# A helical minibinder against polyhydroxyalkanoic acid synthase

The starting design was a 63-residue minibinder of three helices, set against a polyhydroxyalkanoic acid synthase from Hyphomicrobiales, possibly a single domain of it. All structures and binding outcomes here came from prediction, and none was measured.

Target sequence: MSRNITLSFPHGMTAPEAQQKADAGIRKVFTQYQDKLSSHDIRWTGSHADISVGALGQSLSGTLDIDATNAVVTVALPWLLAPLADKIEGFLKNQGQILLEKK

Starting design: DEEDKAQDAADEREAAAQGPGSRRIYIVFRIMKLAIKIFLAVLEARRSGRSFEDALDSVIASQ

A model of the two together, with the target as the first chain:
Amino acid sequence: MSRNITLSFPHGMTAPEAQQKADAGIRKVFTQYQDKLSSHDIRWTGSHADISVGALGQSLSGTLDIDATNAVVTVALPWLLAPLADKIEGFLKNQGQILLEKK
Amino acid sequence: DEEDKAQDAADEREAAAQGPGSRRIYIVFRIMKLAIKIFLAVLEARRSGRSFEDALDSVIASQ
């Protein structure tokens, strides 16, 4: 059983620029965690990305959708994380809100 | 772990220097990175026989 957590943020640039920066940023995160991950992937279909990482026999996946104004992120929690899903969602949403409100 | 904090600070400075749009897209990277941190911390707790909630709390406290 898995839980999807969805967050949406206005990106404030053109959609192609936002997509380019998102791709570069996700790949930087993959490189940063490369030694701890058994797999990582990001695949674009137009302005939609399927993202996945694997470690210790488990996987974490998500999506990124970039439209003219927003970047919409989903995180699909594996069943292992299901009992913590509400807490994880609250934390991620709170972090996103805090970062949005920084001057 | 020291290198991770340095990378976070460098990423934040780079995003701020490129203007508001770049800062907002940085939030997307940060959310994905936090999700990966939580994922790895809980997997390590499972392997070590430790509390998943304590592992999550540790990630939260480090932010």

The binder's second helix made most of the contacts, laying a largely hydrophobic face against the target's strands and adjoining helices. On one flank, the first helix formed salt bridges with target K28. On the other, the third helix rested on target L80, L84 and F91 and paired with target K87.

Each round edited the incumbent, the best design up to that point. Edits always refer to the binder, and target residues are marked as such.

## The body of the second helix

Round 1 combined K37Y and F39R. K37 had rested on target Y33, while F39 had nestled among target V53, A55, Q58, S59, L60 and P78. Under these edits, predicted affinity moved sharply downward, and the starting design stayed. Y37 still touched target Y33, but R39 kept only target L60 and Q58, hydrogen-bonding to the latter. Putting a charge in a mostly nonpolar pocket was the likeliest cost, although neither edit was tested alone.

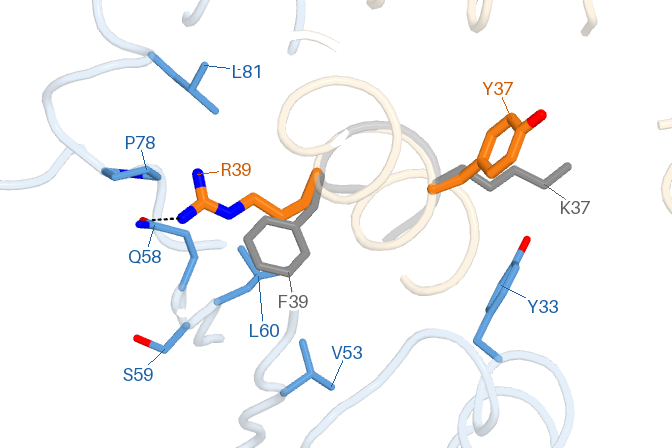
F39R and K37Y, with old side chains in gray, new ones in orange, and target residues including Y33, Q58 and L60 in blue. Throughout, dashed lines are the polar contacts of just the one model drawn; the description keeps to bonds found in a majority of the models.

Round 2 paired I36Y with F39Y. I36 had touched target Y33 and V53, next to the pocket holding F39. Compared with the incumbent, the pair was predicted to preserve affinity, and it was not kept. Y36 met target V53 and L60, while Y39 lay against target L60, P78 and L81 and hydrogen-bonded to target Q58. The pocket apparently accepted a polar group carried on an uncharged aromatic ring.

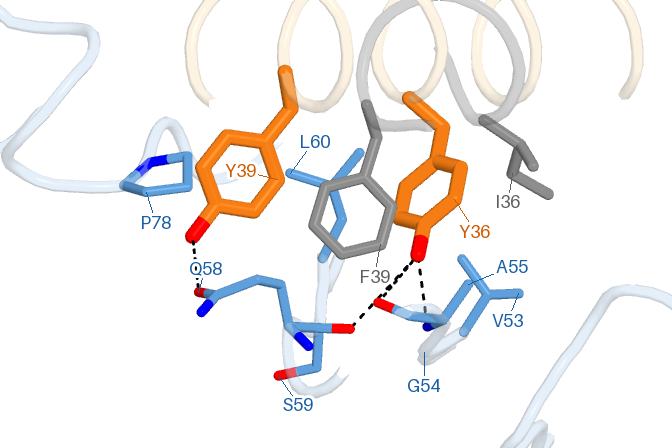
F39Y and I36Y beside target V53, Q58, L60 and P78.

Round 3 made the single edit M32L, where methionine had leaned on target I26. Modelled binding moved neither up nor down, so the incumbent stood. L32 held that contact and added target V73, suggesting that either hydrophobic side chain could fill the space.

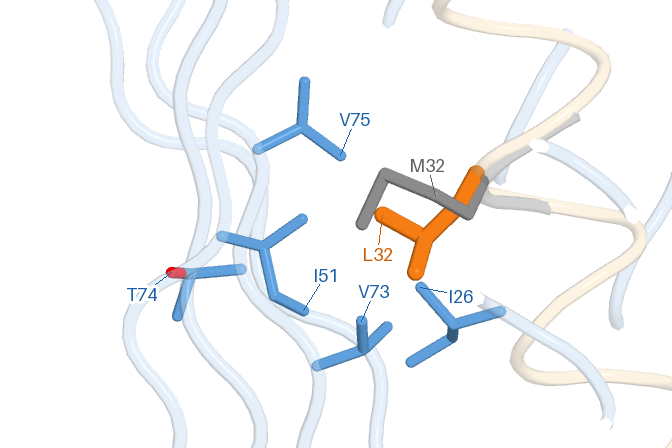
M32L among target I26, I51, V73 and V75.

## The first turns of the second helix

Round 4 brought R23Y and F29Q. R23 had hydrogen-bonded to the backbone of target K102, and F29 had covered target K21, A22 and G25. Together the edits raised predicted affinity, and both entered the incumbent. Y23 settled against target L99 and bonded to its backbone, while Q29 touched target G25 and V29. Glutamine may have suited this lysine-bordered surface better than a phenyl ring, but this round could not divide the credit.

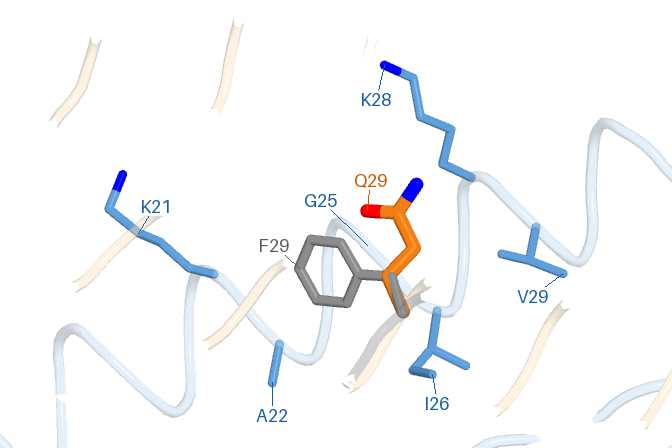
F29Q facing target K21, A22, G25 and V29.

Round 5 tried I25M, at a position in contact with target H11, A18, K21 and A22. The computed verdict was improved binding, and the edit was carried forward. M25 retained those neighbors and reached target F9 and A71 on the strands. Its longer, unbranched side chain plausibly extended farther into the space between helix and sheet.

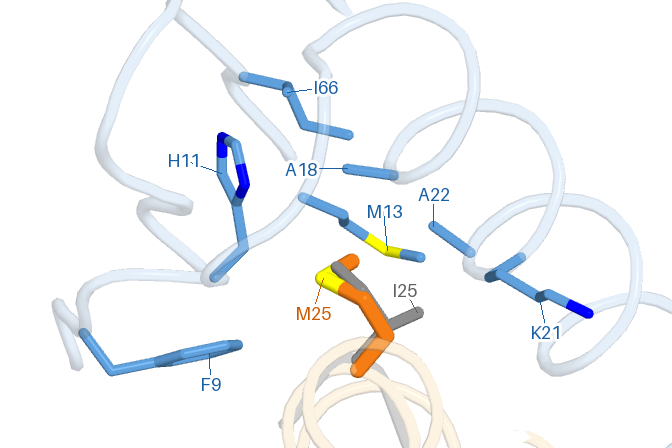
I25M among target F9, H11, A18, K21 and A22.

## The central face and its flanks

Round 6 joined M32L to A35P. M32 had touched target I26 and I51, and A35 had sat on target V75. Predicted binding showed no clear shift in either direction, and the pair was set aside. L32 kept the same partners, while P35 added target L92. Proline usually strains the middle of a helix, so its tolerance was notable; the extra packing may have offset that cost.

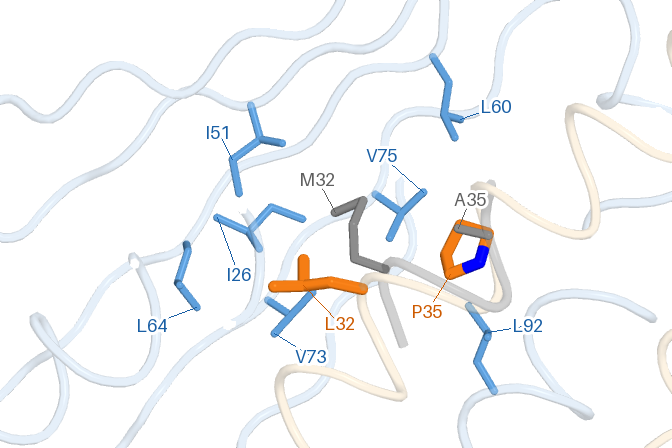
M32L and A35P near target I26, I51, V75 and L92.

Round 7 combined D11I and I36K. In the first helix, D11 had formed a salt bridge with target K28 and a hydrogen bond with target Q32. I36 had lain against target Y33 and V53. Under these edits, expected affinity fell steeply, and both were discarded. I11 only grazed target Q32, and K36 lay among target V29, Y33, L37 and V53. The lost salt bridge, the unpaired charge in nonpolar surroundings, or both could have been responsible.

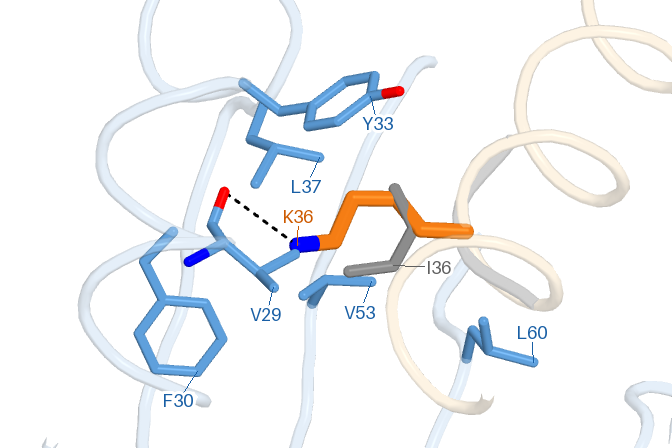
I36K among target V29, Y33, L37 and V53.

Round 8 placed E53T in the third helix, where glutamate had touched target L84 and paired with target K87. The edit was predicted to leave affinity about level with the incumbent's and was not adopted. T53 scarcely reached either residue. The salt bridge seemed dispensable, perhaps because binder D57 also paired with that lysine.

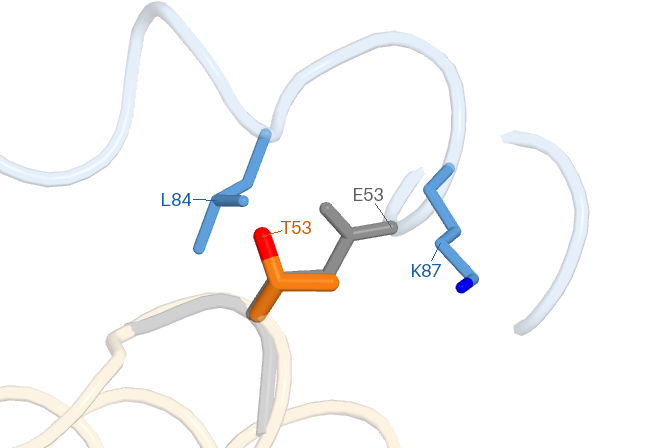
E53T beside target L84 and K87.

Round 9 made V28R and L34H. V28 had fitted against target F9, I26 and L64, and L34 against target F91, L92 and Q95. In the model, binding dropped far below that of the incumbent, which remained in place. R28 hydrogen-bonded to the backbone of target F9 and P10, while H34 bonded to target Q95 but lost target L92. The new bonds probably could not repay the cost of stripping water from polar side chains, though each edit's share was unknown.

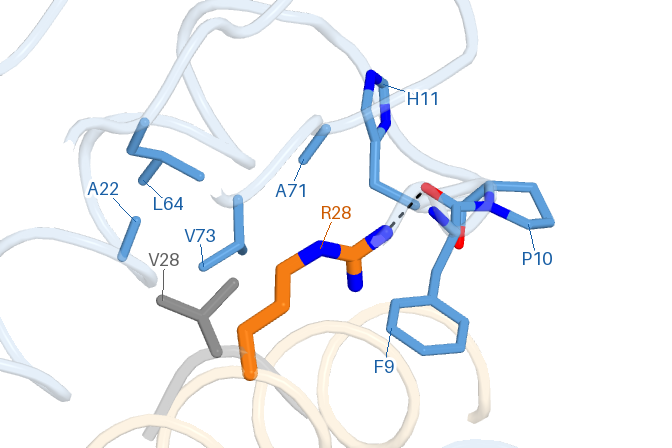
V28R near target F9, P10, L64, A71 and V73.

## The two ends of the interface

Round 10 restored two starting residues through Y23R and M25I. Y23 had touched target L99, K102 and K103, and M25 had occupied the site bounded by target F9, A22 and A71. The reversals kept predicted affinity roughly unchanged and were not retained. R23 touched only target K102, while I25 lost target F9, H11 and A71 and gained target M13.

The contacts did not explain why undoing I25M now cost so little, which made its earlier benefit less certain. Since this variant differed from the start only by F29Q, it pointed indirectly to that edit as the useful part of round 4.

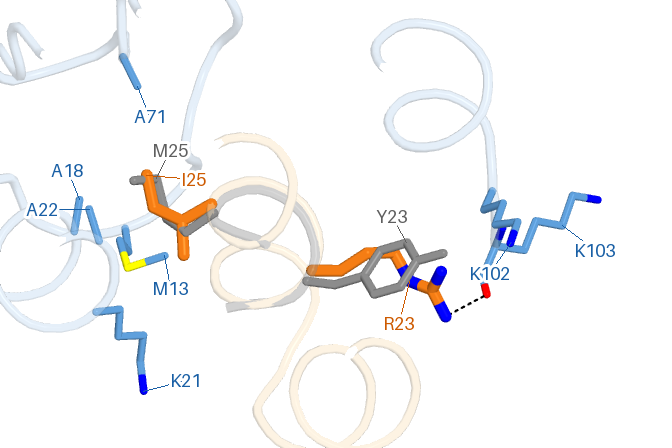
M25I and Y23R with target M13, A22, A71, K102 and K103.

Round 11 paired E53K with I60V. E53 had contacted target L84 and K87, and I60 target K87 and F91. The modelled verdict was essentially unchanged binding, leaving the incumbent as it was. K53 brought a positive charge close to target K87, and V60 kept only target F91. Solvent may have screened the repulsion at this edge.

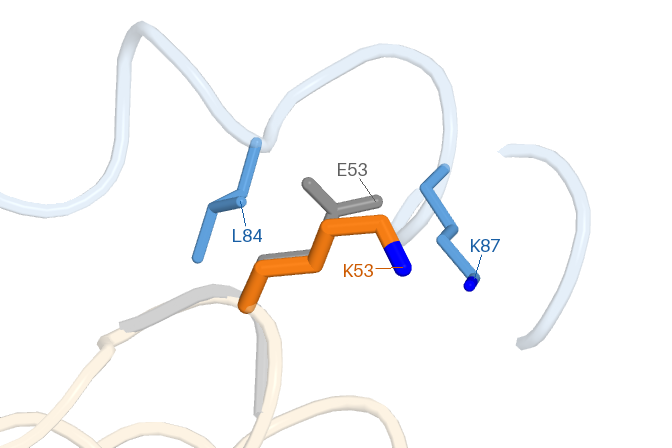
E53K beside target L84 and K87.

Round 12 tested M25E alone, replacing the methionine that spanned target F9, H11, A18, K21, A22 and A71. The direction of predicted binding was strongly downward, and methionine stayed. E25 touched target H11, M13, A18 and K21, but formed no salt bridge with the lysine and lost the other partners. Since isoleucine and methionine both fared much better, the site appeared to need a nonpolar occupant.

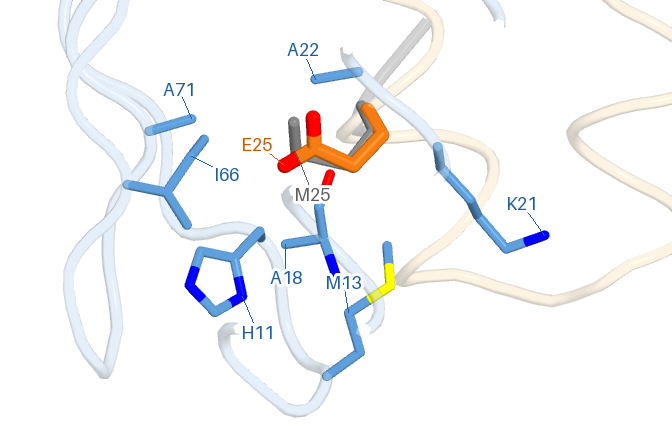
M25E among target H11, M13, A18, K21 and A71.

Round 13 introduced L40V, where leucine had met target Y33, K36 and L37. Under this edit, computed affinity hardly moved, and the incumbent held. V40 lost target L37, while binder E44 gained a salt bridge with target K36. Either the lost contact mattered little or the new pairing made up for it.

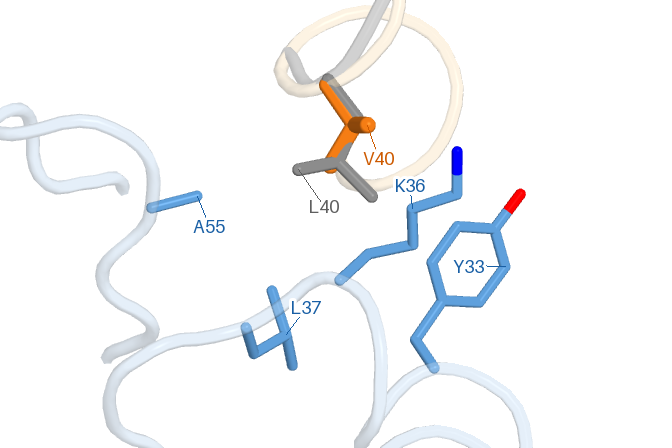
L40V near target Y33, K36 and L37.

Round 14 tried E53H, again replacing the glutamate next to target L84 and K87. Histidine was predicted to preserve affinity and was not carried forward. H53 touched target L84 without the salt bridge. With threonine, lysine and histidine all tolerated, this position seemed to contribute little.

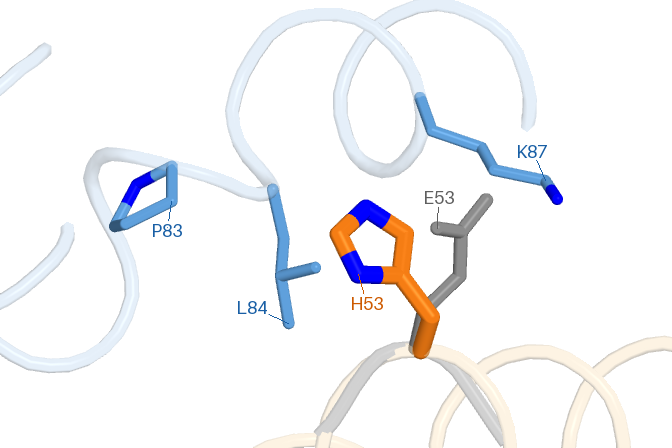
E53H beside target P83, L84 and K87.

## Around the target's first strand and its lysine rim

Round 15 combined I27V and A35P. I27 had rested on target F9, L99 and L100, and A35 on target V75. The pair raised modelled affinity and became part of the incumbent. V27 kept the same partners, P35 added target L92, and binder I31 gained target F9. Those additions had also appeared in round 6 without benefit, so the contacts did not explain the difference. The smaller residue at position 27 may have helped the helix settle, alone or with the proline, but it was never tested separately.

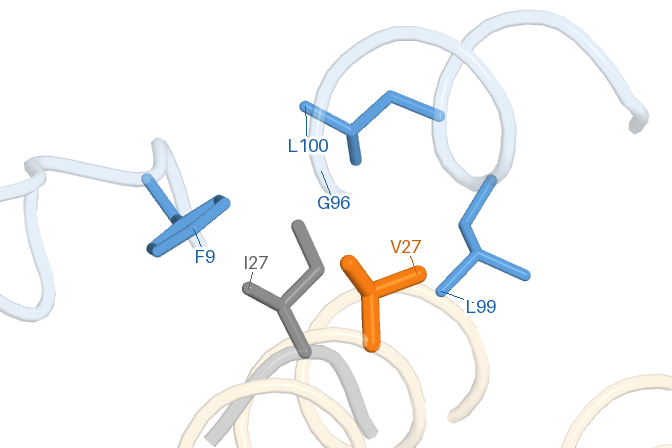
I27V among target F9, G96, L99 and L100.

Round 16 made Q29E and I31A. Q29 had touched target G25, while I31 had spanned target L7, F9, Q95 and G96. The predicted verdict was reduced binding, and neither edit was kept. E29 gained a salt bridge with target K28, but binder E14 lost its own, and A31 reached only target F9. Lost packing at position 31 was a plausible cause, though the new charge could also have contributed.

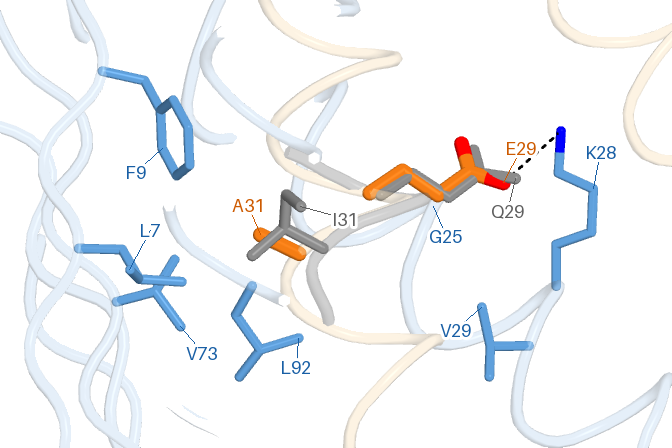
I31A and Q29E with target L7, F9, G25 and K28.

Round 17 put E12Q and E14D in the first helix, where the glutamates had formed salt bridges with target K102 and K28, respectively. Expected binding took no clear direction, and the incumbent stood. Q12 merely brushed target K102, and D14 found no lasting partner. These peripheral charge pairs probably added little, as is common where water competes for them.

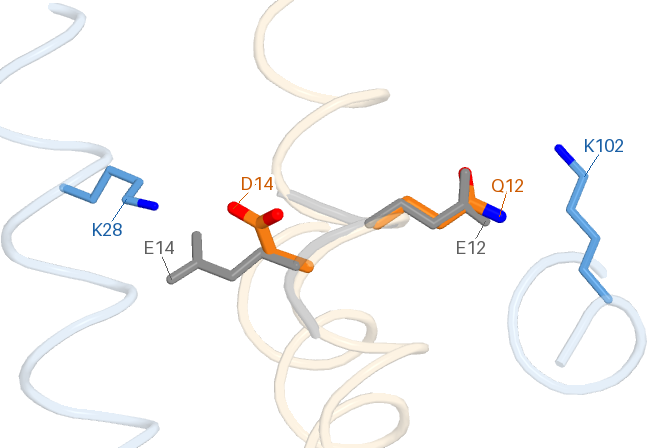
E12Q and E14D with target K28 and K102.

## The interface as a whole

The best design was the one from round 15, carrying R23Y, I25M, I27V, F29Q and A35P. It was predicted to bind far better than the start, and its interface was modelled with confidence.

Final design: DEEDKAQDAADEREAAAQGPGSYRMYVVQRIMKLPIKIFLAVLEARRSGRSFEDALDSVIASQ

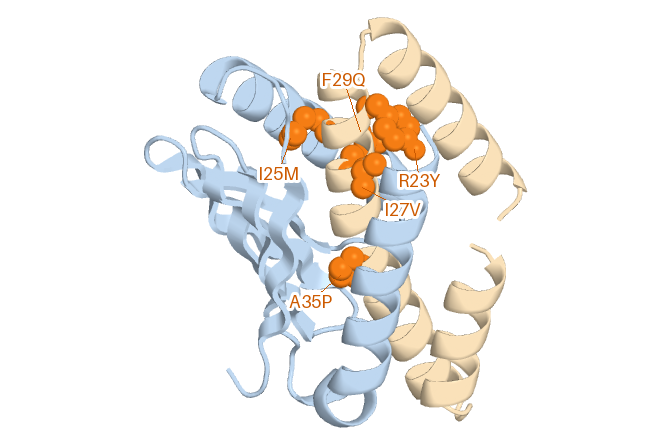
The final complex, with the target in pale blue, the binder in pale orange, and side chains that differ from the start as orange spheres.

Against this target, the predictions favored a long hydrophobic face on the second helix, carried by binder positions 25, 27, 28, 31, 32, 34, 35, 36 and 39. Positions 38, 42 and 43 extended that face but were never varied. Position 25 called for a nonpolar side chain, with methionine perhaps ahead of isoleucine, and position 32 accepted methionine or leucine. Paired edits suggested, less firmly, keeping aliphatic residues at 28, 31 and 34, an uncharged bulky residue at 36 and an aromatic ring at 39. Valine at 27 with proline at 35 was favored as a pair, and glutamine appeared to suit position 29.

The edges were more forgiving: positions 40 and 60 tolerated valine, and salt bridges from 12, 14 and 53 could be given up. What the predictions most consistently disfavored was charge on the hydrophobic face. Every large predicted loss included a charged residue at 25, 28, 36 or 39, even when that residue made new hydrogen bonds.